# Varying an antibody against a KEOPS complex subunit

The surface this antibody Fv covers is a stretch of beta strands and adjoining loops on a KEOPS complex subunit. The strands mix hydrophobic and charged side chains, while the loops carry several acidic ones.

Target sequence: MESVSTTLTINGSKSHVDALFAGISADDPDTFEAKIIENEDGFQLRILVVGENLTTVRNTVDDLLACLGAIESTLNSLE

Starting design: VH: QITLKESGPTLVKPTQTLTLTCTFSGFPHDKYFAGYSWIRQPPGKALEWLASIYGKKNKFYNPSLKSRLTVTKDTSKNQVVLTMTNMDPVDTATYYCARLKFLSFAYWGQGTLVTVSS VL: DIQMTQSPSSLSTSVGDRVTITCRASQDISNDLAWYQQKPGKAPKLLIYDATNLQSGVASRFSGSGSGTDFTFTISSLQPEDVATYFCQQDLTPPLTFGQGTKLEIK

A model of the two together, with the target as the first chain:
Amino acid sequence: MESVSTTLTINGSKSHVDALFAGISADDPDTFEAKIIENEDGFQLRILVVGENLTTVRNTVDDLLACLGAIESTLNSLE
Amino acid sequence: QITLKESGPTLVKPTQTLTLTCTFSGFPHDKYFAGYSWIRQPPGKALEWLASIYGKKNKFYNPSLKSRLTVTKDTSKNQVVLTMTNMDPVDTATYYCARLKFLSFAYWGQGTLVTVSS
Amino acid sequence: DIQMTQSPSSLSTSVGDRVTITCRASQDISNDLAWYQQKPGKAPKLLIYDATNLQSGVASRFSGSGSGTDFTFTISSLQPEDVATYFCQQDLTPPLTFGQGTKLEIK
Repeated sequence: MESVSTTLTINGSKSHVDALFAGISADDPDTFEAKIIENEDGFQLRILVVGENLTTVRNTVDDLLACLGAIESTLNSLE
Repeated sequence: QITLKESGPTLVKPTQTLTLTCTFSGFPHDKYFAGYSWIRQPPGKALEWLASIYGKKNKFYNPSLKSRLTVTKDTSKNQVVLTMTNMDPVDTATYYCARLKFLSFAYWGQGTLVTVSS
Repeated sequence: DIQMTQSPSSLSTSVGDRVTITCRASQDISNDLAWYQQKPGKAPKLLIYDATNLQSGVASRFSGSGSGTDFTFTISSLQPEDVATYFCQQDLTPPLTFGQGTKLEIK
């Protein structure tokens, strides 16, 4: 009955982190929550993933990493 | 306005089951995925997290109380319900409902005092 | 479980004074710490999240600092309405745990 949670942390520049955040937040997600943290070393995208079991959380993380990777590839090609 | 309001009995006898309801409203961007928690505070003591529910199904319980706790959410009624079995006088506390921002408690209800005595 | 220890347990000071409250976590919690204000007979109110970020609508005299295991909450110039108990909370991982609180009074 107890659910599973995990947190992803991605460090980067403000523009990089803003773009990643915008890309994963386009629809109101029902399996994760995201925020941006500014610290002395730069910016972090922090993502809380919650699911019913390990399989559900793994699938959400896999989808997130695929989406984030696609966004990152796009950002790199514009430089 | 954003509100959370706890309701339920204020006096419970030992061994009985406590059921508390949190009614929430006024979240203009209320999302399918929203986290709500129950927290209690015995008189003069620290706050103790009891349970959280994200969305409709994702539930977390304080491991020390897990066998006694059930949390459910009825999105159509804007309610989160806590059930706590086998109440004891040491469970006398103010019980709060709160809305989560990540794992912090961003908005709180006014609380309801539940006294457990014979 | 991550234990949160606050210091001092109580504090009495004057309007206009700088107030400092500390919180120590039993293990590294990065910046996953929140501070709450609880006035007598009222529910807690979130003041600071992620150790240093001011919650919307909270007065600028409140601030937080620290990371890892040692955290500090500061009121730059104490006001009469700041009489309350202040709590820290780790929000890294369940079970979510609170400090025992610091009761702040005015002389």

All structures and outcomes here are computed rather than measured, with each effect judged by comparing predicted interfaces. Each step makes substitutions in the current lead, the best-ranked design so far. Antibody residues are marked VH or VL and numbered sequentially along each chain.

## Step 1: VH F102Q + VL D50W

Q: What do glutamine in CDR-H3 and tryptophan in CDR-L2 do?

A: VH F102Q + VL D50W weakens the modelled interaction. VH Phe102 originally lies across the target strands at Glu33 to Lys35 and Arg46 to Leu48, while VL Asp50 forms a salt bridge with target Lys35. The variant has no reliable pose, so losing the ring, the charge or both could be responsible.

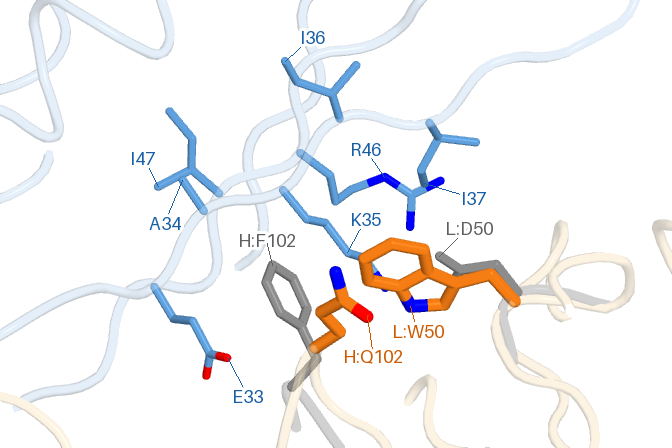
VH F102Q + VL D50W overlaid on the earlier pose near target Lys35, Ile37 and Arg46, with old side chains gray, new ones orange and target residues blue. In every panel, a dashed line is a polar contact in that particular model; a bond that most other predictions lack is treated as absent in the text.

## Step 2: VH F33R + VL L96F

Q: How does arginine in CDR-H1 fare alongside phenylalanine in CDR-L3?

A: With VH F33R + VL L96F, the predicted interaction gets weaker. VH Phe33 had rested against target Asp30, Thr31, Phe32 and Val50, whereas VL Leu96 had no consistent contact. Arginine may suit that partly hydrophobic patch poorly, though the variant cannot be placed with confidence.

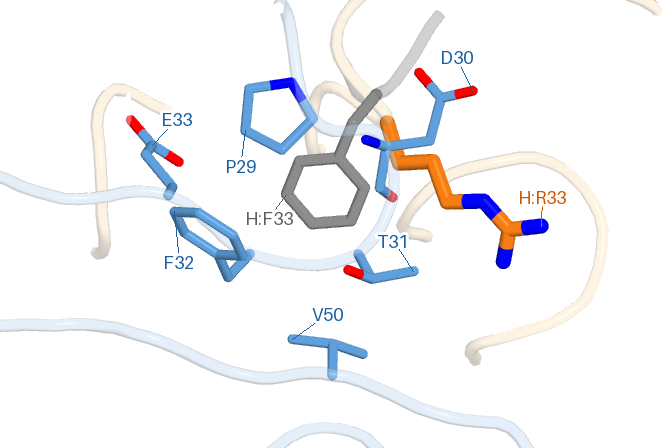
VH F33R beside target Asp30, Thr31, Phe32 and Val50.

## Step 3: VH F102M + VL N31D

Q: What about methionine in CDR-H3 and an acid in CDR-L1?

A: VH F102M + VL N31D gives a weaker modelled interaction. VL Asn31 had hydrogen-bonded to target Arg46, which aspartate could plausibly also do. Suspicion therefore falls on exchanging the flat VH Phe102 ring for a flexible chain, but there is no dependable pose to check.

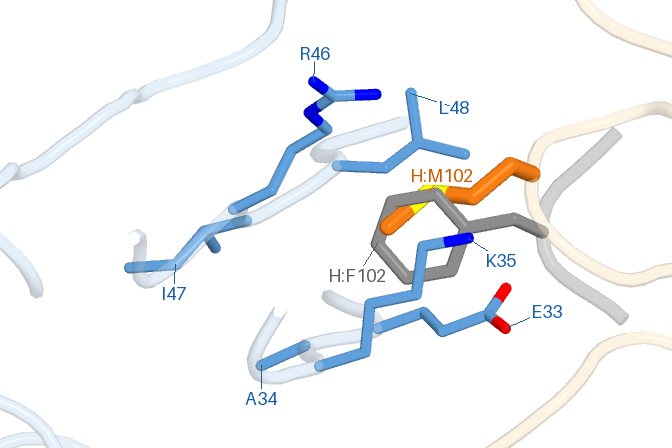
VH F102M among target Glu33, Lys35, Arg46 and Leu48.

## Step 4: VH F60V + VL D32L

Q: What happens with branched hydrophobic residues in CDR-H2 and CDR-L1?

A: The computed interaction weakens with VH F60V + VL D32L. Valine has less reach than VH Phe60, which covers target Ser3 to Ser5 and Val50. Leucine cannot reproduce the salt bridge from VL Asp32 to target Arg46. Either loss could matter, and the new pose is uncertain.

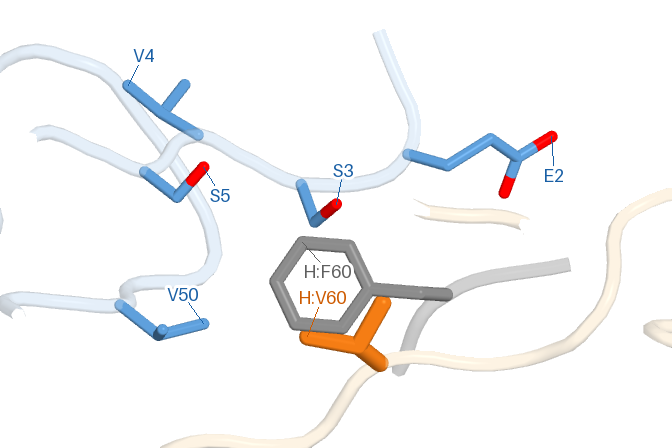
VH F60V near target Ser3, Val4, Ser5 and Val50.

## Step 5: VH Y32V + VH F102K

Q: What if two aromatics become valine and lysine?

A: VH Y32V + VH F102K makes the modelled interaction weaker. VH Tyr32 had no stable contact to lose. Lysine at VH 102 would bring positive charge near target Lys35 and Arg46, a possible repulsion that the unsettled pose cannot confirm.

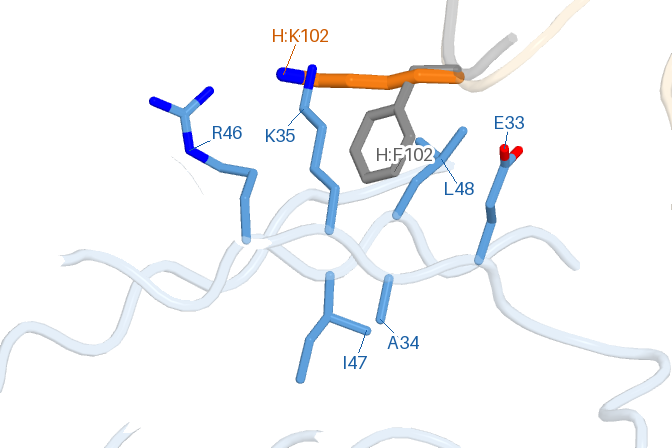
VH F102K overlaid on the earlier pose near target Lys35, Arg46 and Leu48.

## Step 6: VH Y32K + VL N31D

Q: How do a base in CDR-H1 and an acid in CDR-L1 compare with the start?

A: VH Y32K + VL N31D makes the modelled interaction much stronger, and this becomes the current lead. Unlike the tyrosine, VH Lys32 lies against target Asp28 and Asp30, with a backbone hydrogen bond to the former. VL Asp31 turns the hydrogen bond with target Arg46 into a salt bridge.

Elsewhere, VL Asp50 also pairs with target Arg46, and VH Phe33 reaches target Leu48. Both substitutions complement the local charge, so both may contribute.

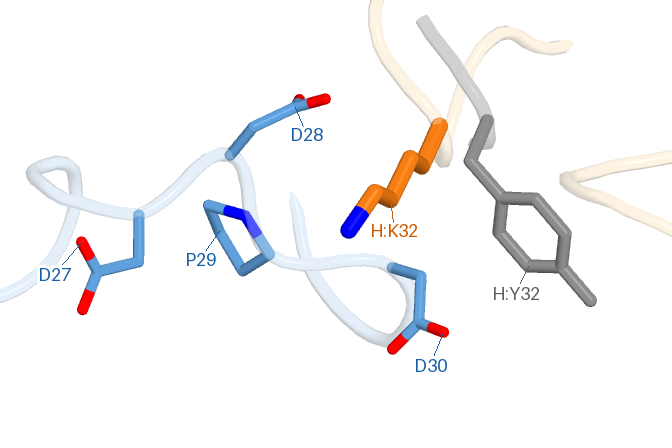
VH Y32K beside target Asp27, Asp28, Pro29 and Asp30.

## Step 7: VH F102L + VH L103M

Q: What follows from exchanging neighboring hydrophobic residues in CDR-H3?

A: The predicted interaction is far weaker with VH F102L + VH L103M. VH Leu103 has no persistent contact in the current lead, which points toward the loss of VH Phe102. No reliable pose emerges, but hydrophobicity alone may be insufficient against these strands.

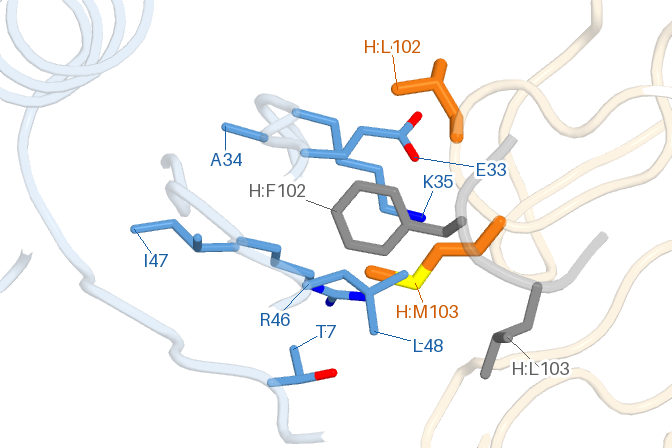
VH F102L + VH L103M overlaid on the earlier pose near target Thr7, Lys35 and Leu48.

## Step 8: VH K32R + VH F102A

Q: What do arginine in CDR-H1 and alanine in CDR-H3 bring?

A: VH K32R + VH F102A sharply weakens the modelled interaction. Arginine preserves the charge that faced target Asp28 and Asp30, while alanine removes the ring that covered the strands. The missing ring seems the likelier cause, although the variant's placement is unresolved.

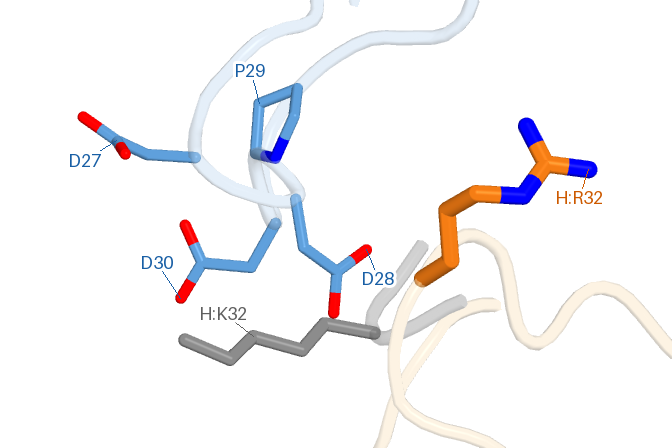
VH K32R overlaid on the earlier pose beside target Asp28 and Asp30.

## Step 9: VH D30E + VH K57N

Q: What comes of lengthening an acid and replacing a lysine with asparagine?

A: With VH D30E + VH K57N, the modelled interaction gets stronger, and both substitutions carry forward. VH 30 only grazes target Asp28 before and after. VH Lys57 had leaned on target Glu52, whereas VH Asn57 just brushes that residue and target Ser3. These contacts do not explain the gain.

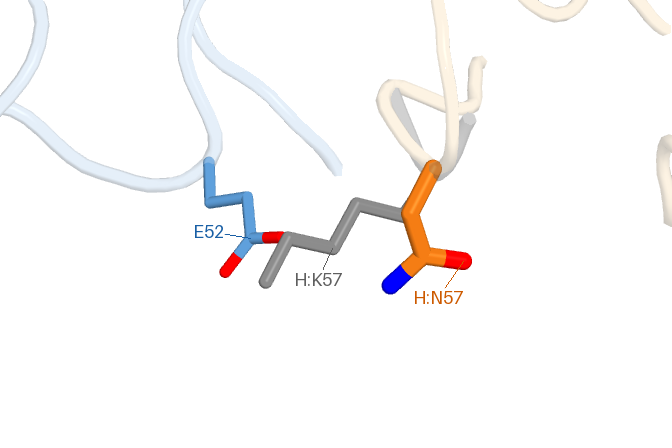
VH K57N near target Glu52.

## Step 10: VH F33M + VH N58R

Q: How do long, flexible side chains fare in CDR-H1 and CDR-H2?

A: VH F33M + VH N58R weakens the computed interaction. VH Met33 keeps most of the ring's contacts but misses target Leu48. VH Arg58 still touches target Val50 and Gly51 and adds Thr31, but its hydrogen bond goes to the backbone of target Asp30 instead of Glu52. Either change could account for the decline.

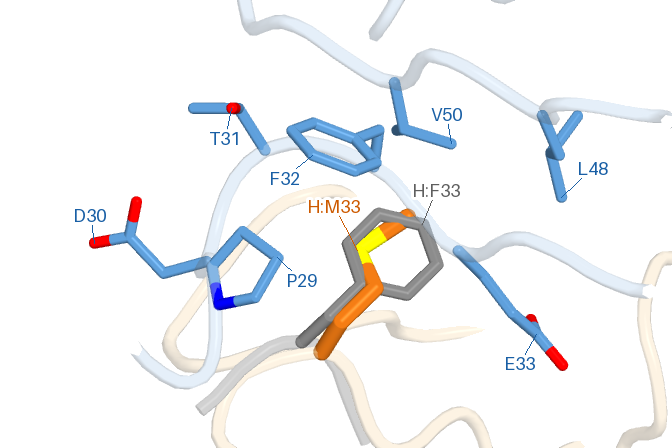
VH F33M with target Thr31, Phe32, Leu48 and Val50.

## Step 11: VH K32Y + VH K56E

Q: What if tyrosine returns to CDR-H1 while a CDR-H2 charge reverses?

A: The modelled interaction becomes much weaker with VH K32Y + VH K56E. VH Tyr32 loses the lysine's contacts with target Asp28 and Asp30, and VH 56 has no regular partner in either form.

Backbone hydrogen bonds from VH Lys59 to target Ser3 and from VH Tyr61 to target Glu2 also disappear, although VH Lys66 gains a salt bridge to that glutamate. The result fits a need for positive charge beside the acidic loop, without isolating it.

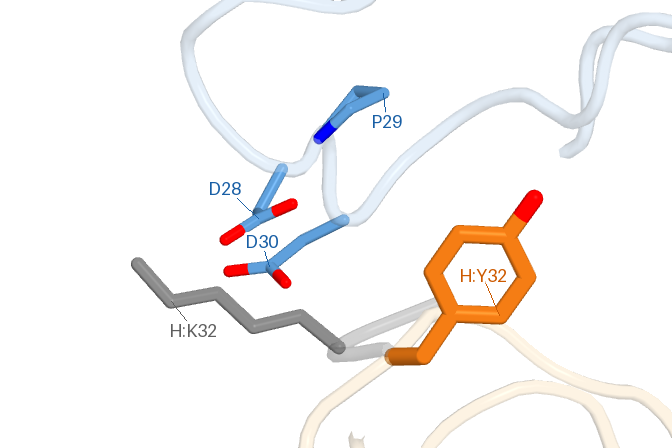
VH K32Y beside target Asp28, Pro29 and Asp30.

## Step 12: VH N58D + VH F102M

Q: What is the effect of aspartate in CDR-H2 with methionine in CDR-H3?

A: VH N58D + VH F102M leaves the predicted interaction far weaker. VH Asn58 hydrogen-bonds to the backbone of target Glu52, and aspartate would remove a donor while adding negative charge near that acid. The VH Phe102 ring is also gone, and no trustworthy pose helps separate the effects.

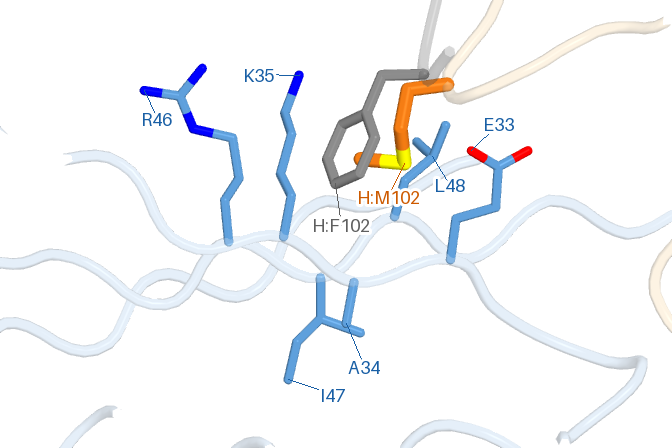
VH F102M near target Glu33, Ala34, Lys35 and Leu48.

## Step 13: VH K32Y + VH F102I

Q: How does tyrosine in CDR-H1 combine with isoleucine in CDR-H3?

A: VH K32Y + VH F102I greatly weakens the modelled interaction. It removes both the charge facing target Asp28 and Asp30 and the ring spanning the strands. Branched isoleucine probably mimics a flat ring poorly, though the new contacts cannot be assigned confidently.

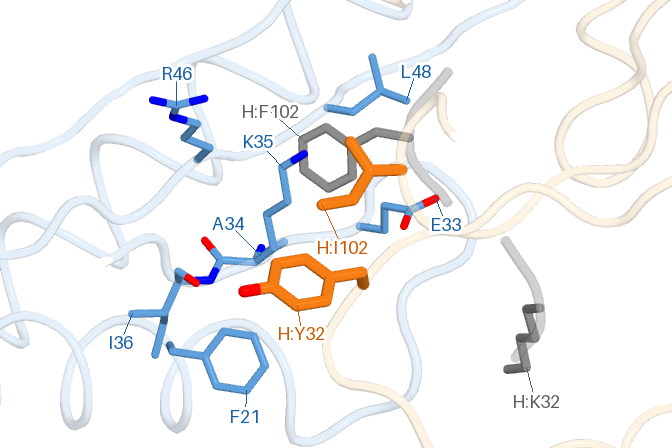
VH F102I + VH K32Y overlaid on the earlier pose, with target Glu33, Lys35, Arg46 and Leu48.

## Step 14: VH K32N + VH F33Y

Q: What do an amide and an added hydroxyl do in CDR-H1?

A: A much weaker computed interaction follows VH K32N + VH F33Y. VH Asn32 only skims target Asp28 and Asp30. VH Tyr33 gains target Pro29 but loses Thr31, Leu48 and Val50, perhaps because its hydroxyl is poorly accommodated there. The antibody's backbone hydrogen bonds to target Glu2 and Ser3 vanish too.

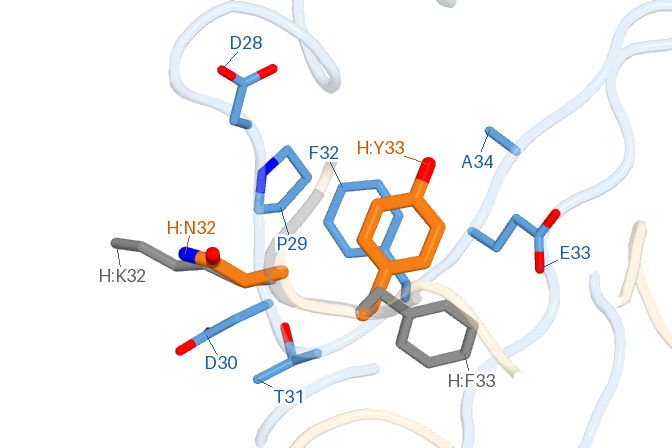
VH F33Y + VH K32N along target Asp28 to Ala34.

## Step 15: VH N57K + VH K59S

Q: What happens when CDR-H2 gains one lysine and gives up another?

A: VH N57K + VH K59S leaves the modelled interaction about the same, so the current lead stays. VH Lys57 turns a glancing contact with target Glu52 into a salt bridge, while VH Tyr61 stops resting against target Glu2. VH Ser59 retains the hydrogen bonds to target Ser3, presumably because they use the antibody's backbone.

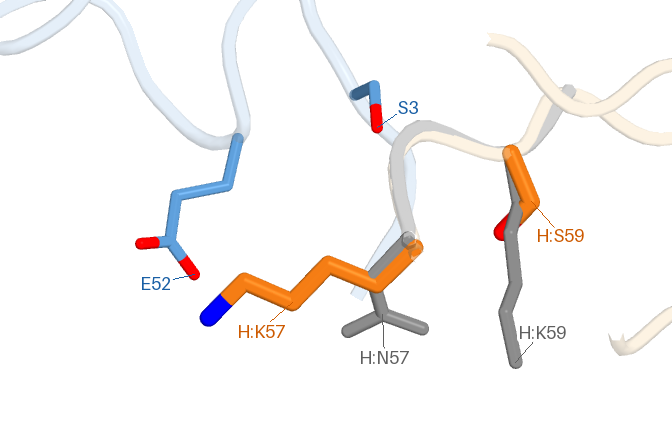
VH K59S + VH N57K with target Ser3 and Glu52.

## Step 16: VH F33W + VH Y61N

Q: What about enlarging one aromatic and removing another?

A: The predicted interaction weakens markedly with VH F33W + VH Y61N. VH Trp33 adds a hydrogen bond to target Glu33 but loses target Leu48. VH Asn61 scarcely reaches target Glu2, giving up the tyrosine's packing and backbone hydrogen bond.

Hydrogen bonds from VH Asn58 and VH Lys59 to the target backbone also go, suggesting that CDR-H2 sits less snugly.

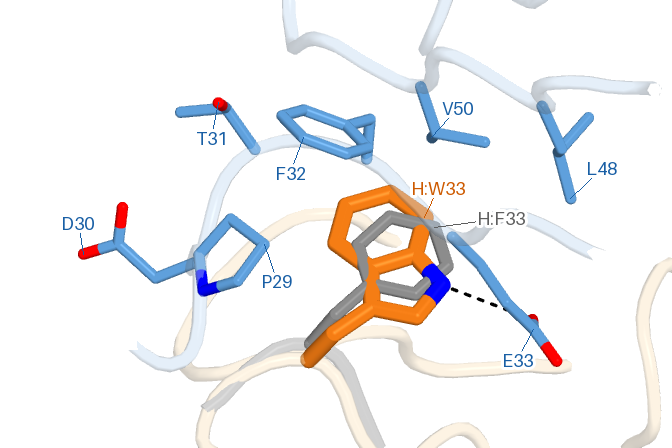
VH F33W near target Phe32, Glu33, Leu48 and Val50.

## Step 17: VH S104Y + VL D32L

Q: How do tyrosine in CDR-H3 and leucine in CDR-L1 fare?

A: VH S104Y + VL D32L strengthens the modelled interaction, and both join the current lead. VH Ser104 had no lasting contact, but the longer tyrosine hydrogen-bonds to target Lys35, against which VH Lys101 now settles too.

VL Asp32, salt-bridged to target Arg46 at the start, only grazes it by now, as does the leucine. The new contacts at target Lys35 are thus a plausible source of the gain, though neither substitution is tested alone.

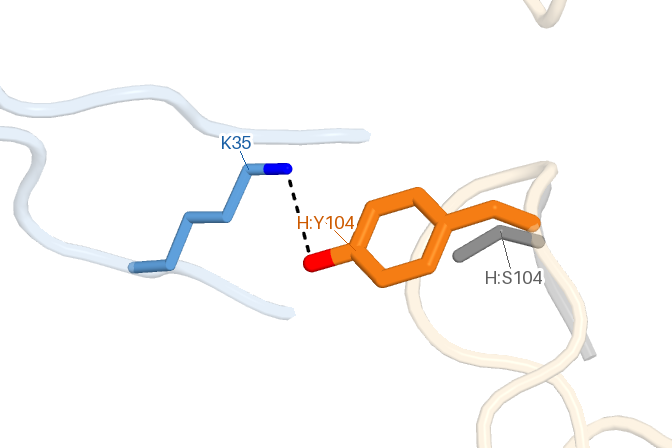
VH S104Y beside target Lys35.

## Step 18: VH F33G + VH Y54H

Q: What results from smaller residues in CDR-H1 and CDR-H2?

A: With VH F33G + VH Y54H, the modelled interaction gets weaker. VH Gly33 replaces broad packing with faint contact at target Pro29 and Asp30, and VH His54 keeps target Val50 but loses Leu48. VH Lys32 also releases target Asp28, and VH Lys101 leaves target Lys35. Uncovering the hydrophobic patch probably contributes.

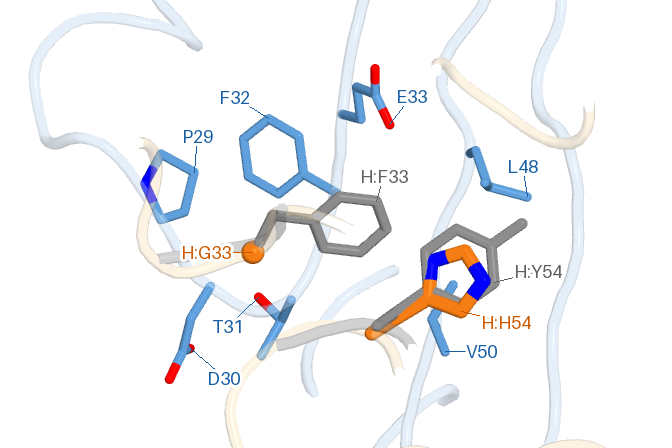
VH F33G + VH Y54H near target Pro29, Asp30, Leu48 and Val50.

## The final design

The best-ranked variant comes from step 17, with a predicted interaction far stronger than the start's and a confidently modelled interface. It carries VH D30E + Y32K + K57N + S104Y and VL N31D + D32L.

Final sequence: VH: QITLKESGPTLVKPTQTLTLTCTFSGFPHEKKFAGYSWIRQPPGKALEWLASIYGKNNKFYNPSLKSRLTVTKDTSKNQVVLTMTNMDPVDTATYYCARLKFLYFAYWGQGTLVTVSS VL: DIQMTQSPSSLSTSVGDRVTITCRASQDISDLLAWYQQKPGKAPKLLIYDATNLQSGVASRFSGSGSGTDFTFTISSLQPEDVATYFCQQDLTPPLTFGQGTKLEIK

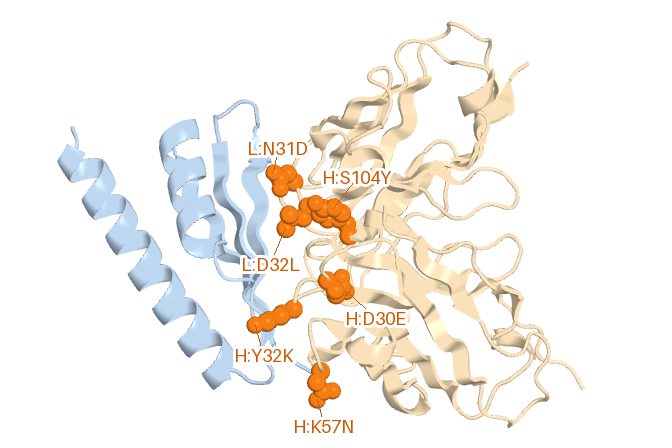
The whole final complex, with the target pale blue, the antibody pale orange and side chains that differ from the start as orange spheres.

## What this target wants from a binder

The predictions favor aromatic rings over the strands. VH Phe102 spans target Glu33 to Lys35 and Arg46 to Leu48, and every variant replacing it loses a reliable pose. VH Phe33 and VH Tyr54 cover target Leu48 and Val50, with VH Phe60 alongside. Since substitutions always come in pairs, these individual preferences remain inferences.

Around that core, the models favor complementary polar groups: lysine at VH 32 beside target Asp28 and Asp30, aspartates at VL 31 and VL 50 facing target Arg46, and tyrosine at VH 104 reaching target Lys35. They also favor keeping the CDR-H2 hydrogen bonds from VH Asn58 to target Glu52 and from the backbone of VH 59 and VH 61 to target Ser3 and Glu2.

The predictions argue against replacing either phenylalanine at VH 33 or VH 102, removing the positive charge at VH 32, or trading established packing for an extra hydrogen bond.